# Nanobody design against a HigB family toxin

The target was a HigB family toxin from a type II toxin-antitoxin system of Pseudomonadota. The site combined two helices with neighbouring loops and a strand. All structures and binding changes here came from prediction, with nothing measured at the bench.

Target sequence: MTHIISYGSISAFIKKHPGSKTSLNTWYQLTSKNNFPNYNALKEIFPSADVVKNDKGVSLTVFNIHGNKYRLIAAIHYNRNKLYIREILTHDEYDKGKWKSN

Starting nanobody, the first reference: QVQLVESGGGLVQAGGSLTLSCVASGRTSRLKTMGWFRQAPGKEREFVAAISLSDGSTNYADSVKGRFTISRDDAKNTVYLQMNSLKPEETAVYYCAAMRIDFLQMEEELYAYWGQGTQVTVSS

Predicted complex (target, then binder):
């Protein structure tokens, strides 16, 4: 089971964007119920997941939420089964790129 | 790899019926769920229906419940969408999609494989 540690609140994003509720709850359920030894195992469950780097060179994983409407950015520690939610953004916020400097 | 090929699209009068087919080929043993999505011109792609390949349970978008039926034929690796009482607003490209997990959800980001689409046009 993957231990999910939130920097940003899933519930806070759902409050601002109610249309994200089902998709974020589904993501949380699938992520917490599974164990991911590596990125390839993650992609078996989340085929749209992608690895990106921020401005400091930190590798982050981006998940599509509710088609292409939202992005969830996480730091994943595969060897410890821990996932840190860094940001949950709209498509437009993600494309603007401010998440890269955080 | 997995290929999904849709067929059965075409022109139909409002109130009419149409059956879509989706044939899966390749490494199909890993597929656990198949479903249908549609995209009308200028609109986002939306969920229509899904079926579990393990137990045959189904899920439908609210807008099609009672009019559309998803079914499967395991011997042919084929999933069908029977569409009855069609409305002009259901004019769209219909896409077959498949997941590697047994999960009857509308989240298109969980579907790993997609067909090319088949056009359905409902005339008034």
């Amino acid at each position: 089971m993957t231990h999910i540690i939130s920097y940003g609140s899933i519930s806070a994003f759902i409050k601002k964007h109610p249309g994200s509720k089902t998709s974020l709850n589904t993501w949380y359920q699938l992520t917490s119920k599974n164990n991911f030894p590596n990125y390839n195992a993650l992609k078996e469950i989340f085929p749209s997941a992608d690895v990106v780097k921020n401005d400091k060179g930190v590798s982050l994983t981006v998940f599509n939420i509710h088609g292409n409407k939202y992005r969830l950015i996480a730091a994943i520690h595969y060897n410890r089964n821990k996932l840190y939610i860094r940001e949950i953004l709209t498509h437009d916020e993600y494309d603007k790129g401010k998440w890269k400097s955080n | 790899q997995v290929q999904l090929v849709e067929s059965g699209g075409g022109l139909v009068q409002a109130g009419g019926s149409l059956t879509l087919s989706c044939v899966a080929s390749g490494r199909t043993s890993r597929l656990k769920t198949m479903g249908w999505f549609r995209q009308a011109p200028g609109k986002e792609r939306e969920f229509v229906a899904a079926i579990s390949l393990s137990d045959g349970s189904t899920n439908y978008a609210d807008s099609v419940k009672g009019r559309f039926t998803i079914s499967r034929d395991d011997a042919k690796n084929t999933v069908y969408l029977q569409m009855n009482s069609l409305k002009p607003e259901e004019t769209a490209v219909y896409y077959c999609a498949a997941m590697r997990i047994d999960f009857l959800q509308m989240e298109e980001e969980l579907y790993a494989y997609w067909g090319q689409g088949t056009q359905v046009t409902v005339s008034s």

Numbering is sequential along each chain, not by an antibody scheme. At the start, the binder's CDR3 made most contacts: I101, F103 and L110 met target L30, Q105 and E107 hydrogen-bonded to target T26 and S23, and E109 reached target S48 and N64–G67. Binder R30, in CDR1, and R100 formed salt bridges with target E44.

## Design 1

L110T with Y111L gave a poorer predicted binder. Binder L110 had rested against target L30 and F46, while Y111 only grazed target P47. The variant could not be placed reliably, but smaller, polar threonine may have covered that hydrophobic patch less well.

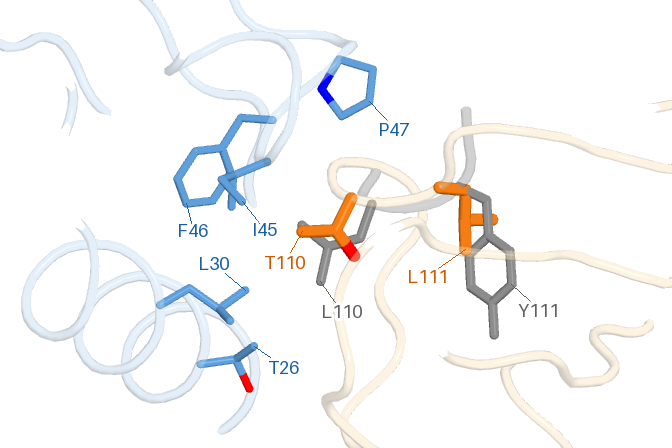
L110T and Y111L near target L30, F46 and P47, with old side chains gray, new ones orange and target residues blue. Each close-up shows one of several predicted models, with close polar atoms joined by dashes; the text counts only contacts that most of the models share.

## Design 2

I101K with L110I came out far behind in the prediction. Both original residues had touched target L30, and no dependable pose remained. Either a charge beside that leucine or the altered branching at 110 could have contributed.

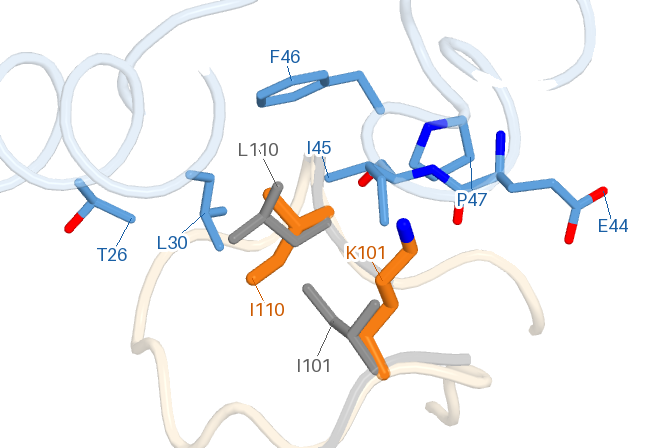
I101K and L110I laid onto the reference pose, near target L30, I45 and F46.

## Design 3

F103I with Y111V raised computed binding and became the reference. Isoleucine touched target T26 and L30 more lightly than phenylalanine had, and valine, like tyrosine, only brushed target P47. Binder I101 gained contact with target I45 and Q105 with T22, while E108 lost target G67 and A112 loosened from P47. The smaller side chains may have let the loop resettle.

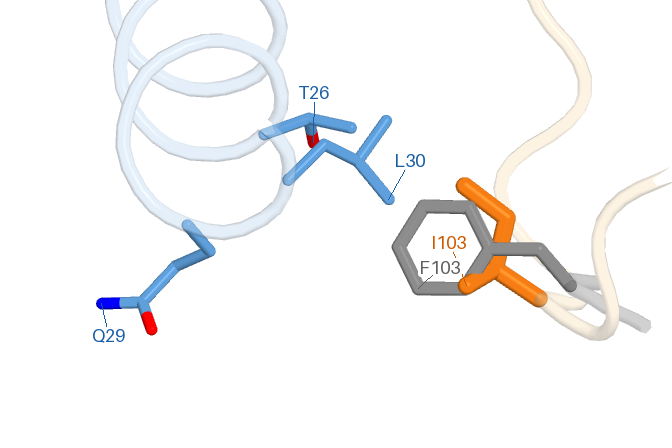
F103I beside target T26, Q29 and L30.

## Design 4

R100L with E109D was a much poorer predicted binder, with no trustworthy pose. Leucine could not reproduce R100's salt bridge to target E44 or its side-chain hydrogen bonding. Aspartate kept E109's charge but may have been too short to reach the backbone of target H66 and G67.

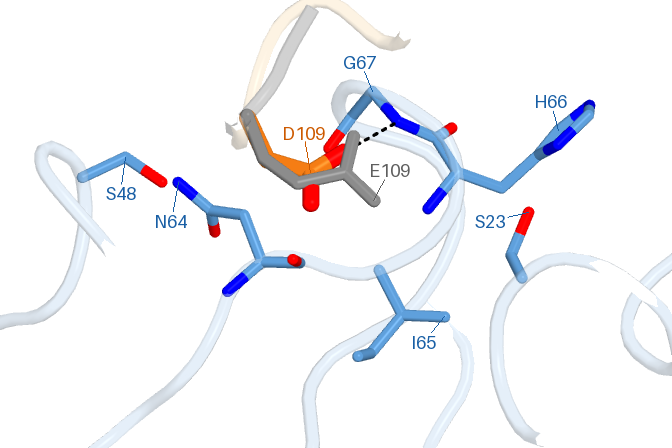
E109D near target S48 and N64–G67.

## Design 5

R100N with I101G came out far ahead in the prediction and became the reference. Asparagine gave up the salt bridge and the bond to target K43, yet still lay against target E44 and hydrogen-bonded to its backbone. Glycine lost most of isoleucine's contact with target L30 and I45. Meanwhile, binder D102 gained a backbone hydrogen bond to target K33, and I103 and Q105 settled against target T26. Less bulk and a freer backbone may have seated the loop better, though the edits' effects were not separated.

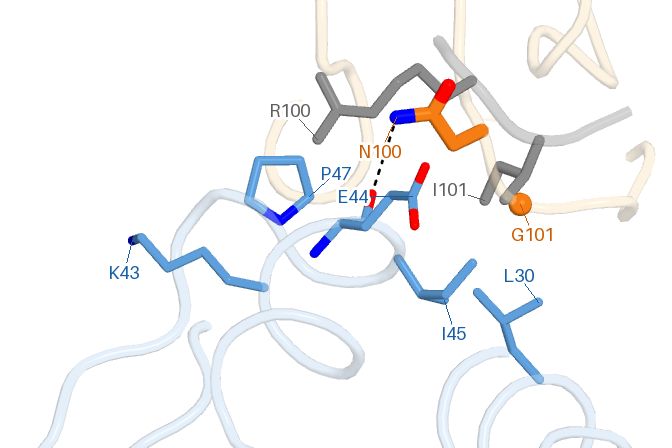
R100N and I101G near target L30, K43, E44 and I45.

## Design 6

With E107Y and E109K, computed binding fell sharply and the pose became uncertain. Binder E107 had hydrogen-bonded to target S23, and E109 to the backbone of target H66 and G67. Lysine cannot accept hydrogen bonds as a carboxylate does, a plausible cost that left tyrosine's effect unknown.

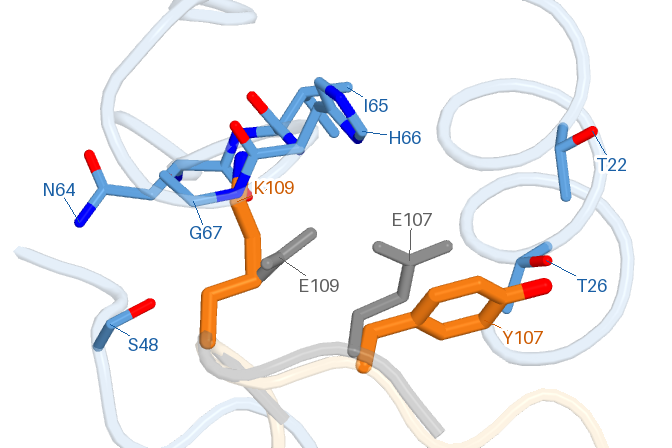
E107Y and E109K laid onto the reference pose, near target T26, S48, H66 and G67.

## Design 7

G101I with E107Q finished far behind in the prediction. Isoleucine regained target L30 and I45, and glutamine moved the hydrogen bond from target S23 to T26. A framework salt bridge from binder E44 to target K69 also appeared. However, D102 lost its bond to target K33, N100 loosened from target E44, and I103 from T26, suggesting that bulk at 101 displaced its neighbours.

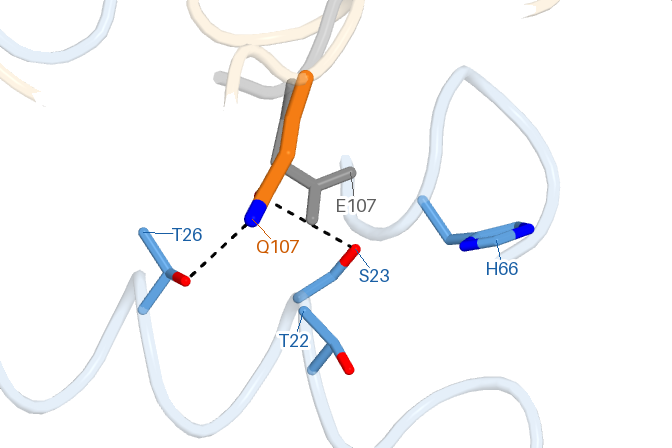
E107Q near target T22, S23, T26 and H66.

## Design 8

I103P with A112G made a far poorer predicted binder that could not be positioned reliably. Binder I103 had covered target T26 and L30, whereas A112 only skimmed target P47. Proline restricts the backbone and glycine loosens it, so either might have reshaped the loop.

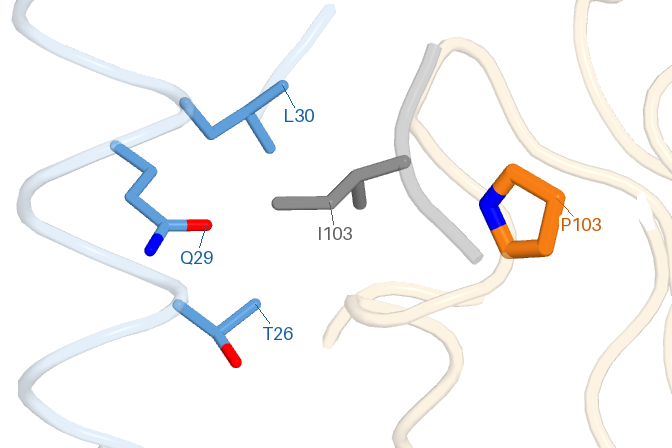
I103P laid onto the reference pose, beside target T26, Q29 and L30.

## Design 9

N100L with G101V lowered computed binding greatly. Leucine lost asparagine's hydrogen bond and hardly reached target E44. Valine added contact with target L30 and I45, but D102 lost its bond to target K33, and I103 and Q105 loosened from T26. As in design 7, added contact at 101 accompanied losses nearby.

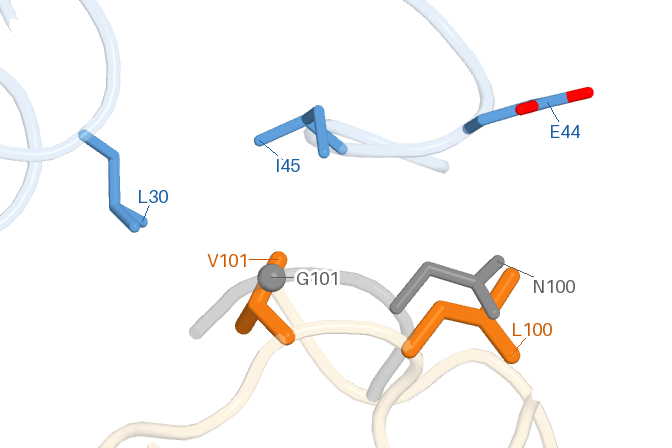
N100L and G101V near target L30, E44 and I45.

## Design 10

R30Y with I103E came out well behind in the prediction, a large drop. Binder R30 had touched target E44, whereas tyrosine found no lasting partner. Glutamate at 103 still met target T26 and L30, but placed a charge against a hydrophobic side chain. Either change could have been costly.

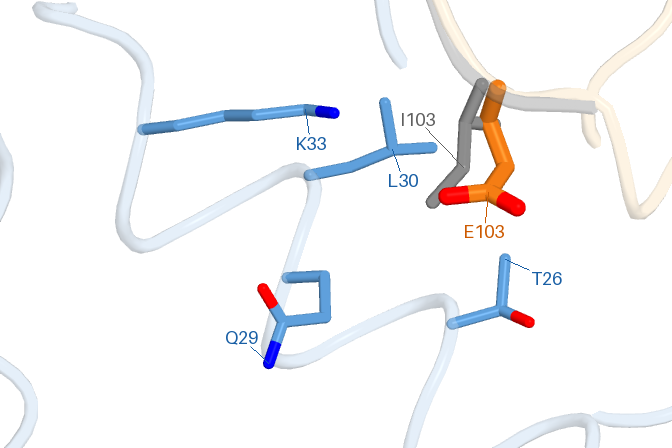
I103E near target T26, Q29, L30 and K33.

## Design 11

G101I with D102N was a much poorer predicted binder. Isoleucine again reached target L30 and I45, and the framework salt bridge to target K69 returned. Residue 102 lost its hold on target K33, N100 loosened from target E44, and I103 from both T26 and L30. The resemblance to design 7 pointed toward G101I, though removing an acid near K33 may also have mattered.

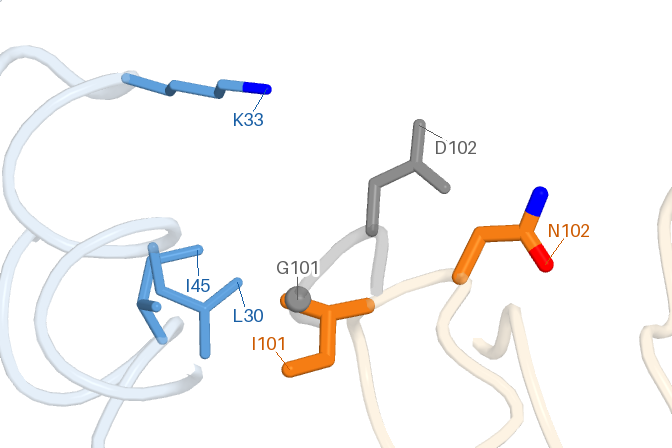
G101I and D102N near target L30, K33 and I45.

## Design 12

N100L with G101I sent computed binding far down, leaving no credible pose. The pair removed the polar side chain facing target E44 and restored bulk beside target L30 and I45, much as design 9 had.

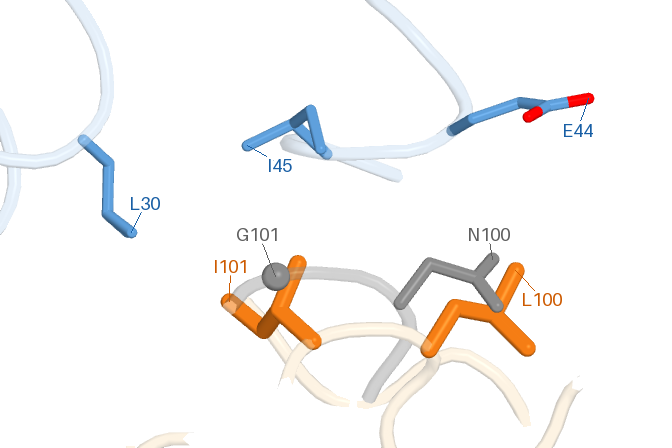
N100L and G101I near target L30, E44 and I45.

## Design 13

E107W with E108P was a better predicted binder and became the reference. Where glutamate had engaged only target S23, tryptophan spread across T22, S23, T26 and H66 and hydrogen-bonded to T26. Binder Q105 gave up target T22. Neither residue at 108 made steady contact. The broad indole ring offered a likely explanation, though proline may also have helped by stiffening the loop.

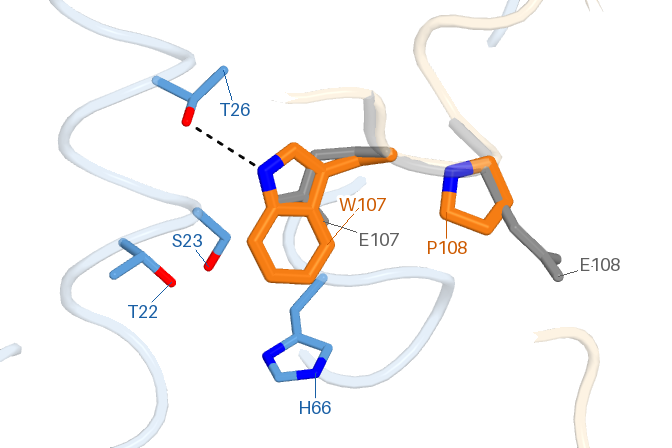
E107W and E108P near target T22, S23, T26 and H66.

## Design 14

E109V with L110Y fell far behind in the prediction. Tyrosine kept leucine's contacts with target L30 and F46, adding T26, W27 and a hydrogen bond to the backbone of S23. Valine touched target N64 and G67 but lost all of glutamate's hydrogen bonds, and binder Q105 slipped from T26. The extra contacts at 110 apparently did not make up for those losses.

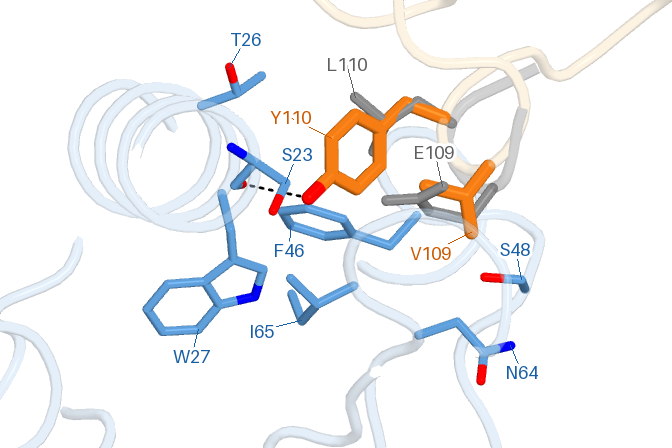
E109V and L110Y near target S23, W27, F46, S48 and N64.

## Design 15

With N100S and G101R, computed binding dropped steeply and no reliable pose emerged. Serine may have been too short to replace asparagine at target E44, while arginine brought bulk and charge beside target L30 and I45.

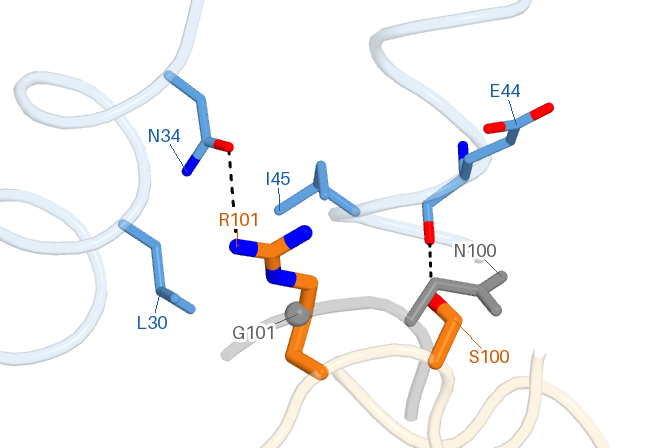
N100S and G101R near target L30, N34, E44 and I45.

## Design 16

L110I with A112V gave a poorer predicted binder. Isoleucine retained target L30 and F46, and valine met target P47 more fully than alanine had. The contacts did not explain the decline.

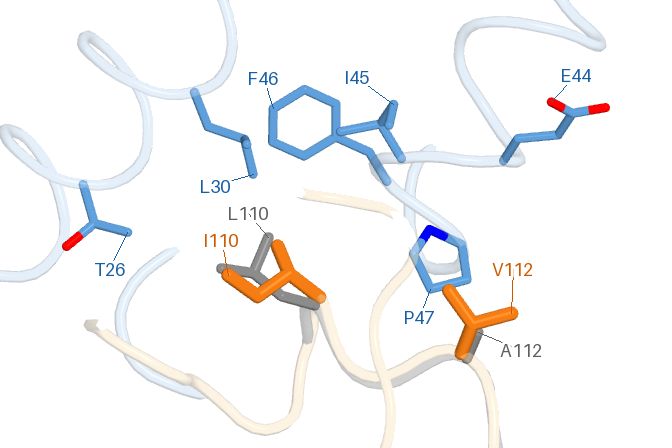
L110I and A112V near target L30, F46 and P47.

## Design 17

W107T with A112W came out far behind in the prediction, its placement uncertain. Threonine was probably too small to span target T22, S23, T26 and H66, and tryptophan at 112 may have crowded target P47.

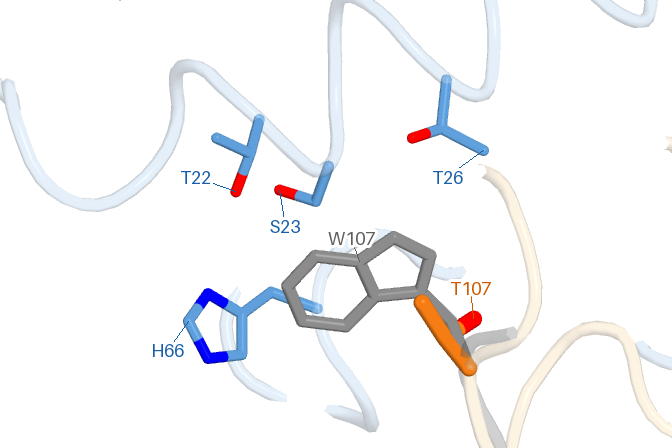
W107T laid onto the reference pose, near target T22, S23, T26 and H66.

## The final design

Design 13 was the best overall, carrying R100N, I101G, F103I, E107W, E108P and Y111V. It was a far better predicted binder than the start, with a confidently modelled interface.

Final sequence: QVQLVESGGGLVQAGGSLTLSCVASGRTSRLKTMGWFRQAPGKEREFVAAISLSDGSTNYADSVKGRFTISRDDAKNTVYLQMNSLKPEETAVYYCAAMNGDILQMWPELVAYWGQGTQVTVSS

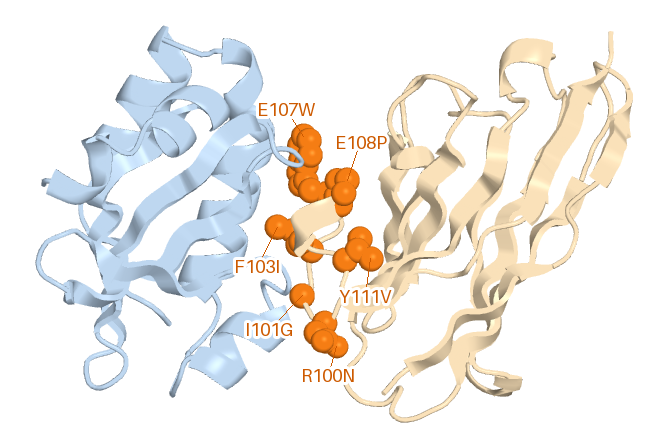
The final complex, with the target pale blue, the binder pale orange and side chains that differ from the start as orange spheres.

## What this target wants from a binder

The predictions favored a CDR3 with hydrophobic I103 against target T26 and L30, L110 against target L30 and F46, and a broad aromatic, W107, across target T22, S23, T26 and H66. Binder Q105 added contact at T26.

Polar anchors surrounded these: binder E109 bonded to target S48 and the H66–G67 backbone, N100 to the backbone of target E44, and D102, through its own backbone, to target K33. Binder R30 supplied a salt bridge to target E44. Glycine at 101 appeared to leave room for this arrangement.

The predictions disfavored designs that restored a side chain at 101, replaced E109 or L110, put leucine or serine at 100, put proline or glutamate at 103, or changed A112. Because edits always came in pairs, these preferences remain inferences, strongest where they recurred with different partners, as at 101, 109 and 110.